Biochemist: What is this target, and where does the binder sit on it? These are the two sequences.
Target: MNNPSSCAAQDALSLVSKKWLLLALNSIAVYGTSRYNQLLERLSPISPKGLADVLKLMEDNGLIYKSRNKDSVGYAITSKGSDLDKAALPLLKWSRPFCKDEECSLAVEIDGQLSKSHISK
Starting binder: SNLSEEEKEEIREMGRDDFLDEMAMLEAIREEYAQQPGGEEAVRAVEQMMKENERGYELFLRKLEAAQ

Here is the predicted structure of the unmutated complex.
């Protein structure tokens, strides 16, 4: 708890300000349960540590959880994470024109028109 | 991007565990299908998934090496 008057909006803004968090969350929302190595490939410019840090932050804040059953292993989105992803879609769409290079190639499902994306399955 | 040796080892284990956990699951599934009559197509599908898992792990290793 940061202070006695902690604000939910302040907490939410601190989360969405983390580099890669919204893009990683959206990747899990779009593709479903996703393993670390799959996310690393989809978010191509992200470093291994950058992805590890974002995944831990999302887990700690209840946006995703790690599924470990025998039929499915990976990070799955929670209802709270899904709500955040949906709330962030307009922002992600707005931000697309500022992207240069492939570091923003994740936004395929958001646009529906990402003809130059090289997103792996 | 320069990682300490300890950070690099933690990340290496994360990518390795991801690869090994998936491979163990796929090998168990492959063995199950291999024991079934007519399971050859399913075995080939699982083997393709295993190759994709290996490719993902190779990418991880290259990215970790580049993050020195």

Structural biologist: The target is an HxlR-like helix-turn-helix protein from Archaea, a fold best known from DNA-binding transcription regulators, and the sequence may be one domain of it. The site combines helical residues (Y36 to Q38, L40, E41, P48, K49, A52), strand residues (R68, N69, S72, V73, Y75) and loop residues (R35, S44 to I46, K70, D71). It is a mixed surface, with greasy patches beside charges of both signs.

Biochemist: And the binder?

Structural biologist: It is a 68-residue minibinder that docks through two helices. On helix 1, I11 lies against target P48 and K49, M14 against Y36 and A52, and M25 against K70 and D71, while D18 and E22 form salt bridges with R35. On helix 2, R55 pairs with E41, F60 covers Y36 and L40, and K63 reaches the L40 and S44 backbone. All of this, structures and outcomes alike, is computed rather than measured, so whether any version really binds is unknown.

Biochemist: Take the first variant, I to L at position 11 with L to E at position 59. I11 rests on P48 and K49, and L59, on helix 2, rests on E41. How would you characterise the effect on binding?

Structural biologist: Binding is predicted to suffer, so the starting design remains the baseline. L11 keeps both of its predecessor's contacts, but E59 has no steady contact with the target. A likely reason is that an acid is poorly placed beside the acidic E41, though the pair was only judged together.

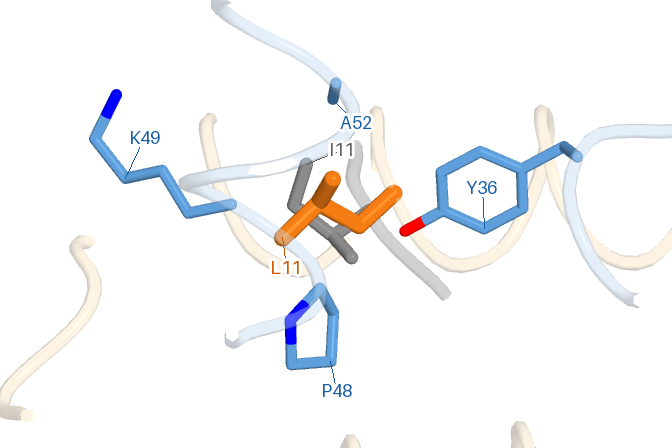
I to L at position 11, near target residues Y36, P48, K49 and A52; old side chain gray, new one orange, target residues blue. In every panel, a dashed line is a polar contact in that particular model; the text counts only contacts that most of the models share.

Biochemist: Next, E to D at position 7 with M to E at position 25, both on helix 1. E7 only grazes K49, while M25 lies against K70 and D71. In which direction does affinity shift?

Structural biologist: Downward, and by a lot, according to the prediction. The model no longer places the binder confidently, so there are no new contacts to read. E25 would bring a negative charge close to D71, which may be part of the problem, but K70 is there too and the two substitutions aren't separated. The baseline stands.

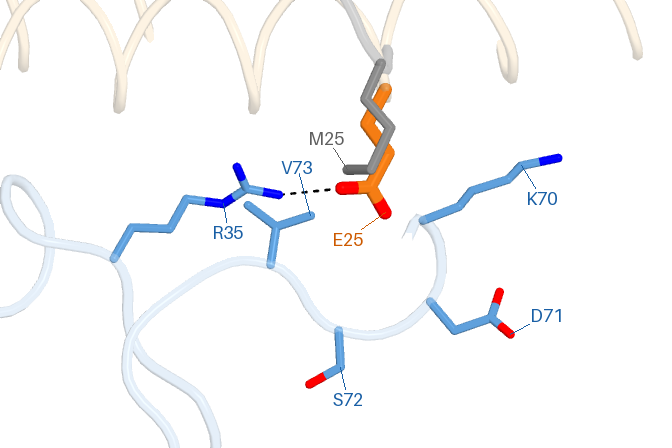
M to E at position 25, with target residues R35, K70, D71, S72 and V73.

Biochemist: Now a single substitution, F to P at position 19, in the middle of helix 1. F19 makes only slight contact with N37. Does this variant hold on to the target more tightly?

Structural biologist: Seemingly not; its predicted grip loosens drastically, and the docked arrangement is no longer confident. So little contact was at stake that the cause probably lies in the binder itself: proline disrupts helices, and this helix carries much of the interface. The baseline is unchanged.

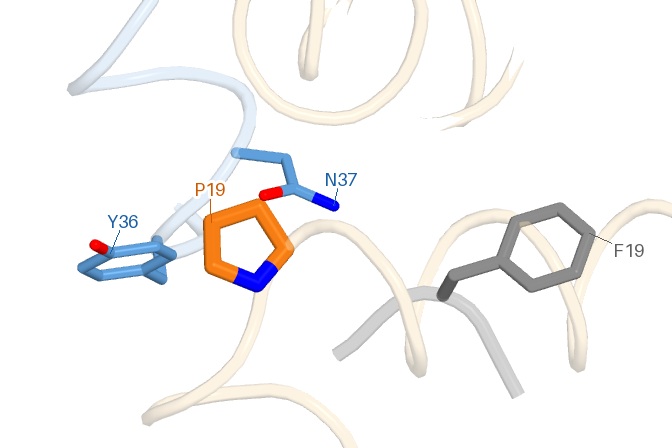
F to P at position 19, laid onto the earlier design's pose, with target residues Y36 and N37.

Biochemist: I to L at position 11 comes up again, this time with I to T at position 29. I11 touches P48 and K49; I29, further along helix 1, has no steady contact with the target. Can the pair be regarded as beneficial?

Structural biologist: Yes, it is predicted to be beneficial, and both substitutions enter the baseline. L11 keeps the same two neighbours and T29 still touches nothing. Elsewhere, K63 gains a hydrogen bond to the backbone of I46, while D18 loses its packing on Y36. Those contacts don't clearly explain the gain, and neither substitution can claim it alone.

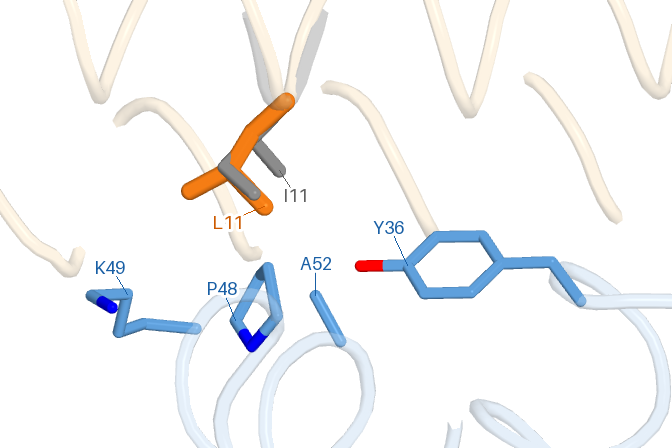
I to L at position 11, with target residues Y36, P48, K49 and A52.

Biochemist: With L11 and T29 in place, consider M to L at position 25. In this baseline M25 only brushes K70 and V73. Is the change expected to be affinity-enhancing or affinity-reducing?

Structural biologist: It is expected to be enhancing, and L25 joins the baseline. The leucine now packs against K70 and S72, and E7 settles against K49. Leucine is nonpolar like methionine but branched and less flexible, which may let it sit more steadily here.

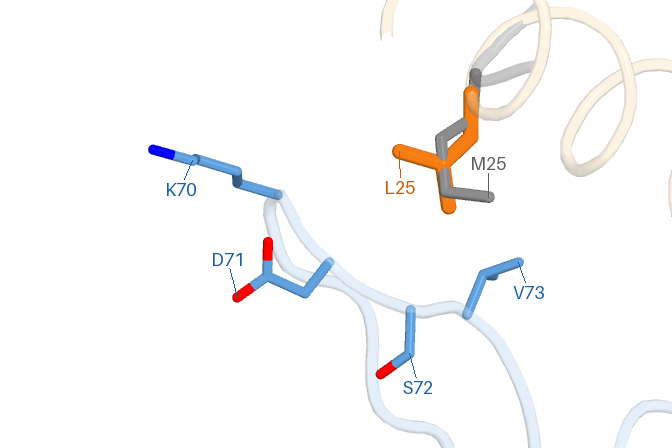
M to L at position 25, with target residues K70, D71, S72 and V73.

Biochemist: I'm tempted to drop the next one from the panel: Y to F at position 57 with K to R at position 63, both on helix 2. Y57 just reaches N37. K63 hydrogen-bonds to the backbone of L40 and I46 and packs against L40 and P48. Would I miss a better binder?

Structural biologist: No, drop it; predicted binding declines severely and the pose loses its confidence. Arginine keeps the positive charge but is bulkier, so charge alone may not satisfy this spot. That stays tentative, because Y57 changed as well. The baseline holds.

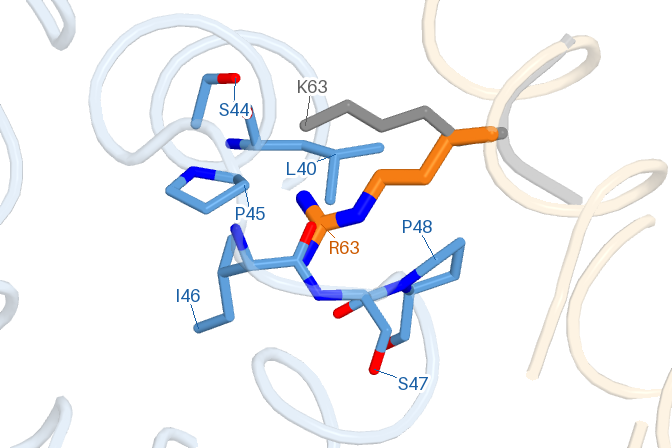
K to R at position 63, laid onto the earlier design's pose, with target residues L40, S44, P45, I46, S47 and P48.

Biochemist: What about M to V at position 14? M14 sits on helix 1 and packs against Y36. Characterise the effect on binding.

Structural biologist: Binding is predicted to suffer, and the baseline keeps M14. V14 still lies against Y36, so the contact survives in kind. Valine is shorter, though, and probably covers less of that aromatic ring. Nothing else changed, so the loss belongs to this substitution.

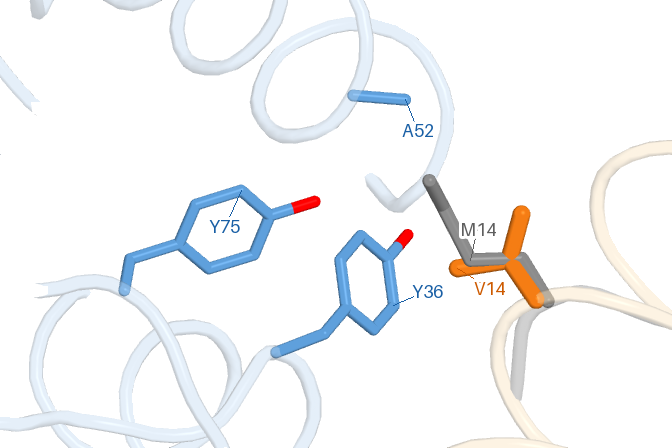
M to V at position 14, with target residues Y36, A52 and Y75.

Biochemist: Then E to M at position 22 with L to D at position 25. E22 packs against R35 and forms a salt bridge with it; L25 packs against K70 and S72. Which way does affinity move?

Structural biologist: Sharply downward, by the prediction, with no confident placement left. Methionine cannot pair with R35, and aspartate gives up the nonpolar surface of L25. Either loss could matter, and this variant can't say which dominates. The baseline doesn't move.

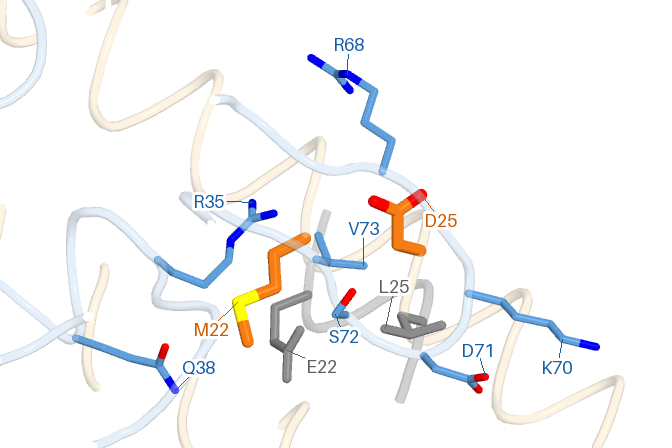
E to M at position 22 and L to D at position 25, with target residues R35, Q38, R68, K70, D71, S72 and V73.

Biochemist: Back to helix 2, with R to K at position 55 and K to Y at position 63. R55 forms a salt bridge with E41, and K63 has the L40, I46 and P48 contacts we covered. Does the variant hold on more tightly?

Structural biologist: Seemingly not; the modelled grip is largely lost, along with a reliable pose. K55 could still carry charge towards E41, whereas Y63 removes the positive charge at its position. That makes Y63 the easier suspect, but the pairing leaves it unproven. The baseline stays put.

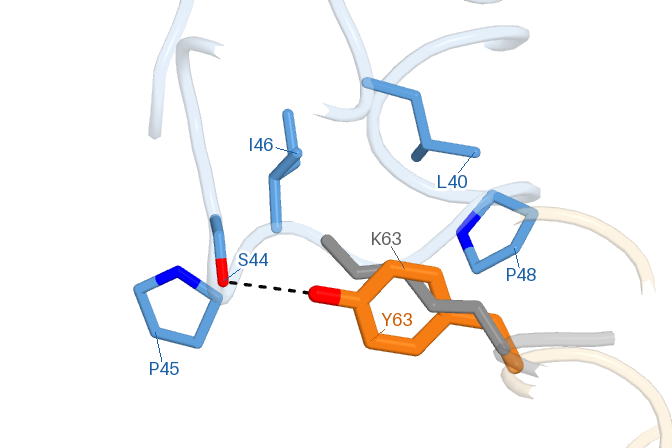
K to Y at position 63, with target residues L40, S44, P45, I46 and P48.

Biochemist: L to Y at position 25, on its own. L25 packs against K70 and S72. Can a tyrosine there be regarded as beneficial?

Structural biologist: No, it is predicted to be detrimental, though the binder still docks. Y25 only skims K70 and D71 and makes less contact than leucine did. The larger, partly polar ring probably fits poorly here. L25 stays in the baseline.

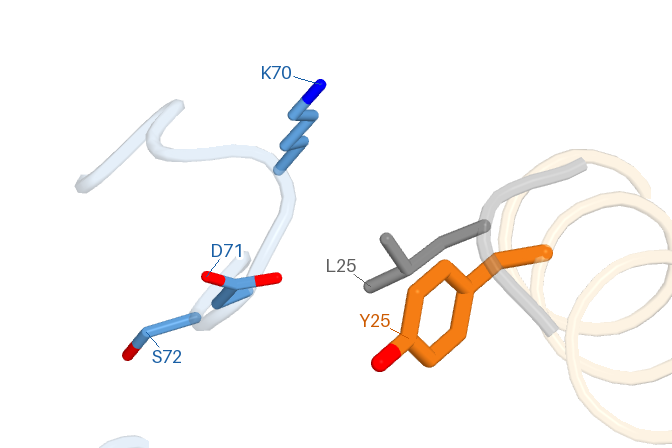
L to Y at position 25, with target residues K70, D71 and S72.

Biochemist: Now G to L at position 56 with L to F at position 59, on helix 2. G56 barely meets N37 and E41, and L59 packs against E41. Enhancing or reducing?

Structural biologist: The pair is expected to be enhancing, and both residues enter the baseline. L56 packs against N37, Q38 and E41, while F59 covers L40 as well as E41. There are costs: E22 loses its salt bridge with R35, K63 loses its bond to the L40 backbone, and E52 comes near the like-charged E41. The added nonpolar surface probably outweighs them, with credit shared between the two.

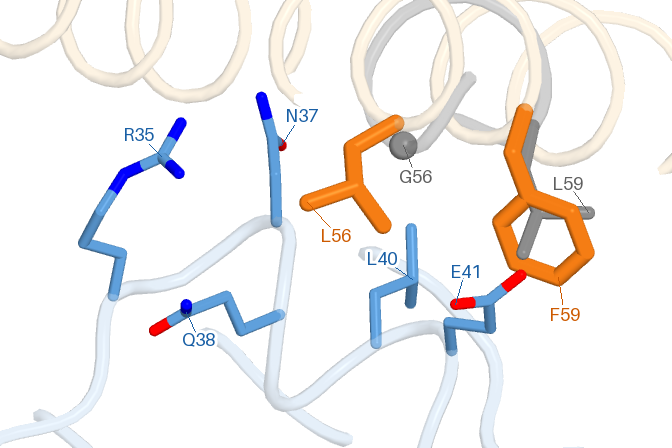
G to L at position 56 and L to F at position 59, with target residues R35, N37, Q38, L40 and E41.

Biochemist: Suppose we shift the aromatic: L to F at position 56 and F to T at position 59. L56 touches N37, Q38 and E41; F59 touches L40 and E41. If I drop this variant, do I miss a better binder?

Structural biologist: No, drop it; binding is predicted to decline. F56 keeps all three of its neighbours, but T59 merely grazes E41. The loss of nonpolar cover over L40 is the likelier reason. K63 regains the L40 backbone but gives up that of I46, and E52 moves clear of E41, neither of which rescues the design. The baseline remains.

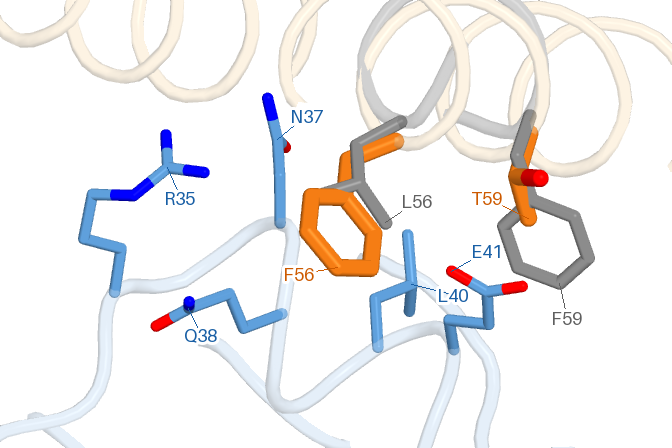
L to F at position 56 and F to T at position 59, with target residues R35, N37, Q38, L40 and E41.

Biochemist: F to Y at position 19 with F to L at position 59. F19 lightly touches R35 and N37; F59 is on L40 and E41. Characterise the effect.

Structural biologist: Binding is predicted to be essentially unaltered, so the baseline isn't replaced. Y19 makes the same light contacts, and L59 keeps E41 but not L40. Leucine is still nonpolar, which may be enough at position 59, although an offsetting effect from Y19 can't be excluded.

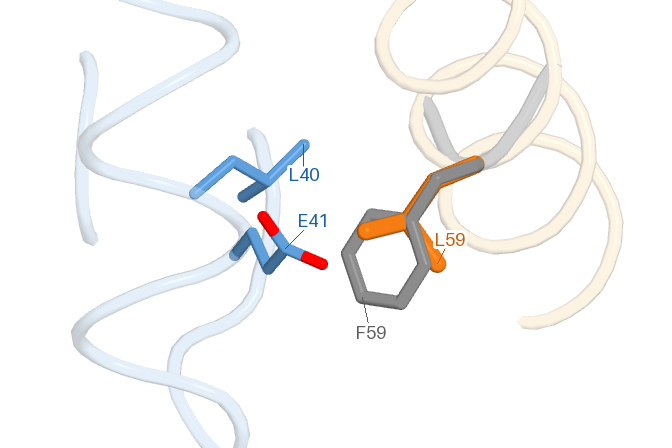
F to L at position 59, with target residues L40 and E41.

Biochemist: E to L at position 22 with R to G at position 55. E22 packs against R35, and R55 holds its salt bridge with E41. Upward or downward?

Structural biologist: Steeply downward, the prediction says, and the pose is no longer trustworthy. The variant removes a negative charge facing R35 and a positive one facing E41, so lost charge pairing is a fair suspicion. How the damage divides is unknown. The baseline is kept.

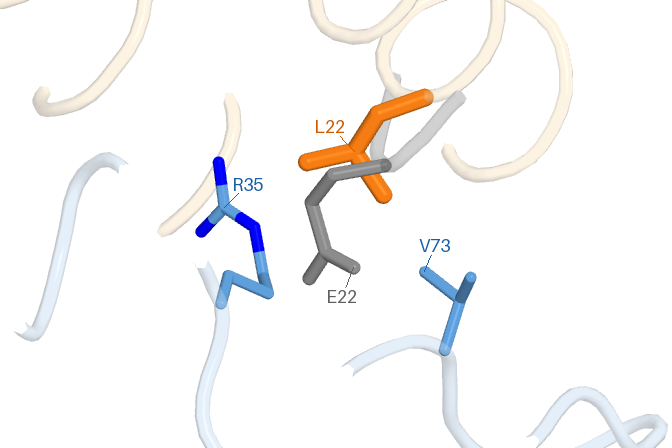
E to L at position 22, laid onto the earlier design's pose, with target residues R35 and V73.

Biochemist: L to S at position 25 with L to G at position 56. In this baseline L25 packs against D71 and S72, and L56 against N37, Q38 and E41. Is the grip tighter?

Structural biologist: Seemingly not; it is predicted to loosen. S25 hydrogen-bonds to the K70 backbone, and G56 hardly touches N37. K63 also picks up the S44 backbone, and E52 no longer crowds E41. Those polar gains apparently don't repay two lost nonpolar side chains, so both leucines stay in the baseline.

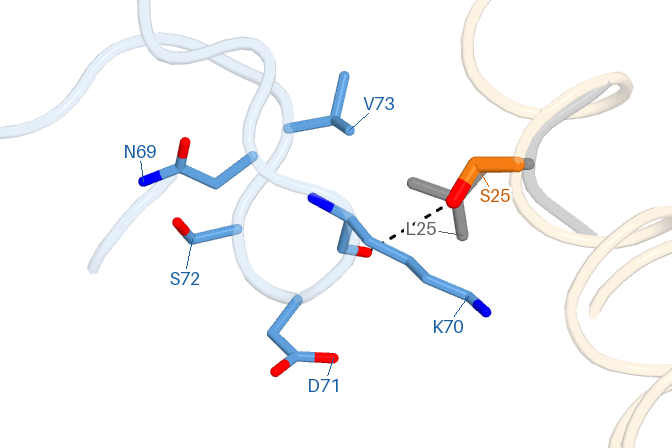
L to S at position 25, with target residues N69, K70, D71, S72 and V73.

Biochemist: D to Y at position 18 with L to F at position 64. D18 packs against R35, Y36 and N37, forms a salt bridge with R35, and hydrogen-bonds to N37 and to the Y36 backbone. L64, on helix 2, scarcely reaches P48. Beneficial?

Structural biologist: No, it is predicted to be strongly detrimental, and confidence in the docked pose goes with it. Tyrosine lacks the negative charge that pairs with R35, which is the plainer explanation, though L64F came along too. The baseline keeps D18.

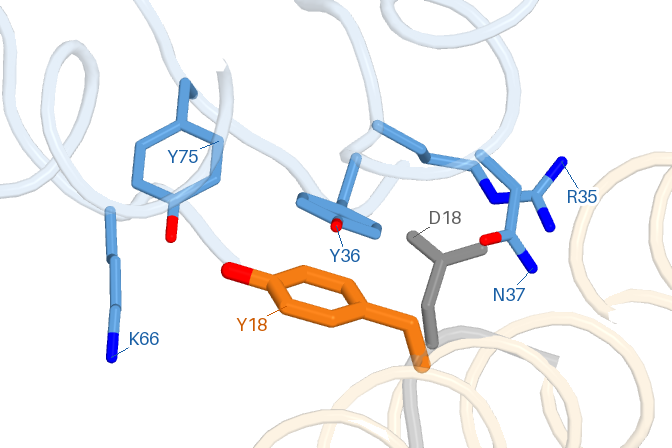
D to Y at position 18, laid onto the earlier design's pose, with target residues R35, Y36, N37, K66 and Y75.

Biochemist: R to Q at position 55 with L to D at position 56. R55 pairs with E41, and L56 packs against N37, Q38 and E41. Enhancing or reducing?

Structural biologist: It is expected to be reducing, so the baseline stands. Q55 has no steady contact. D56 gains a salt bridge with R35 and touches N37, but it also sits near the like-charged E41. E22 recovers its salt bridge with R35 and F60 reaches N37, yet the balance is still negative. Losing the positive charge opposite E41 while adding a negative one probably weighs most.

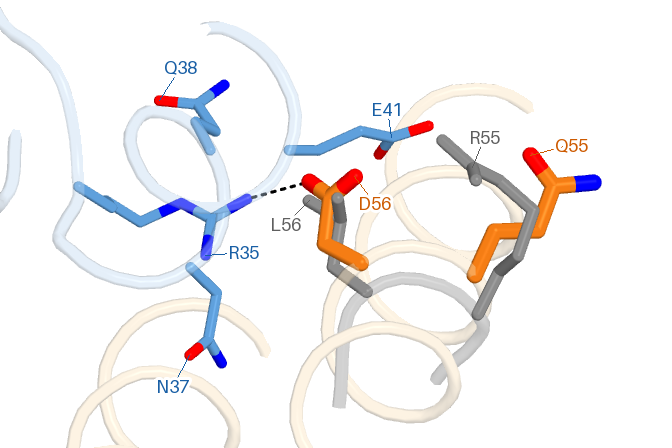
R to Q at position 55 and L to D at position 56, with target residues R35, N37, Q38 and E41.

Biochemist: So which design comes out best overall?

Structural biologist: The baseline that gained G56L and L59F. Relative to the start it carries I11L, M25L, I29T, G56L and L59F, and it is predicted to bind far better, with a confident modelled interface.
Best design: SNLSEEEKEELREMGRDDFLDEMALLEATREEYAQQPGGEEAVRAVEQMMKENERLYEFFLRKLEAAQ

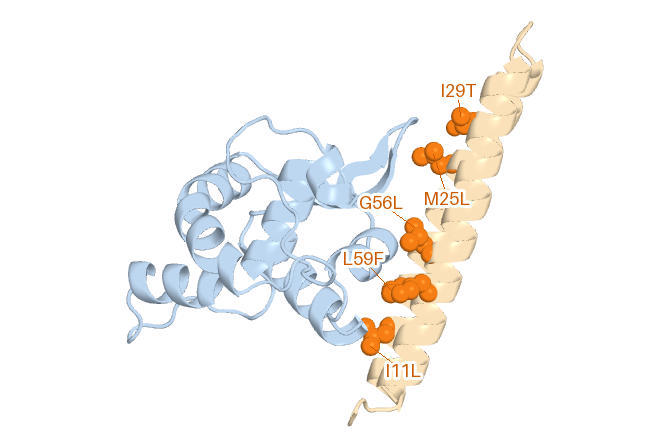
The whole final complex, target pale blue and binder pale orange, with the side chains that differ from the start as orange spheres.

Biochemist: What does this target want from a binder, then?

Structural biologist: The predictions favor nonpolar side chains at a few set places. Position 14 wants methionine's length over Y36, since valine alone costs affinity. Position 25 wants leucine: it beats methionine, tyrosine is worse, and serine, aspartate and glutamate appear only in losing pairs. Leucine at 56 and a nonpolar residue at 59, phenylalanine or perhaps leucine, cover N37, Q38, L40 and E41. Position 11 accepts leucine against P48 and K49.

Biochemist: And the charges?

Structural biologist: They favor acids at 18 and 22 facing R35, arginine at 55 facing E41, and lysine at 63 by L40, P48 and the nearby loop backbone. Every variant that changed one of those four was predicted to be worse, most of them far worse, but always with a second substitution, so the individual weights are uncertain. What to avoid is proline within helix 1, probably extra acids near E41, and polar replacements for the leucines at 25 and 56.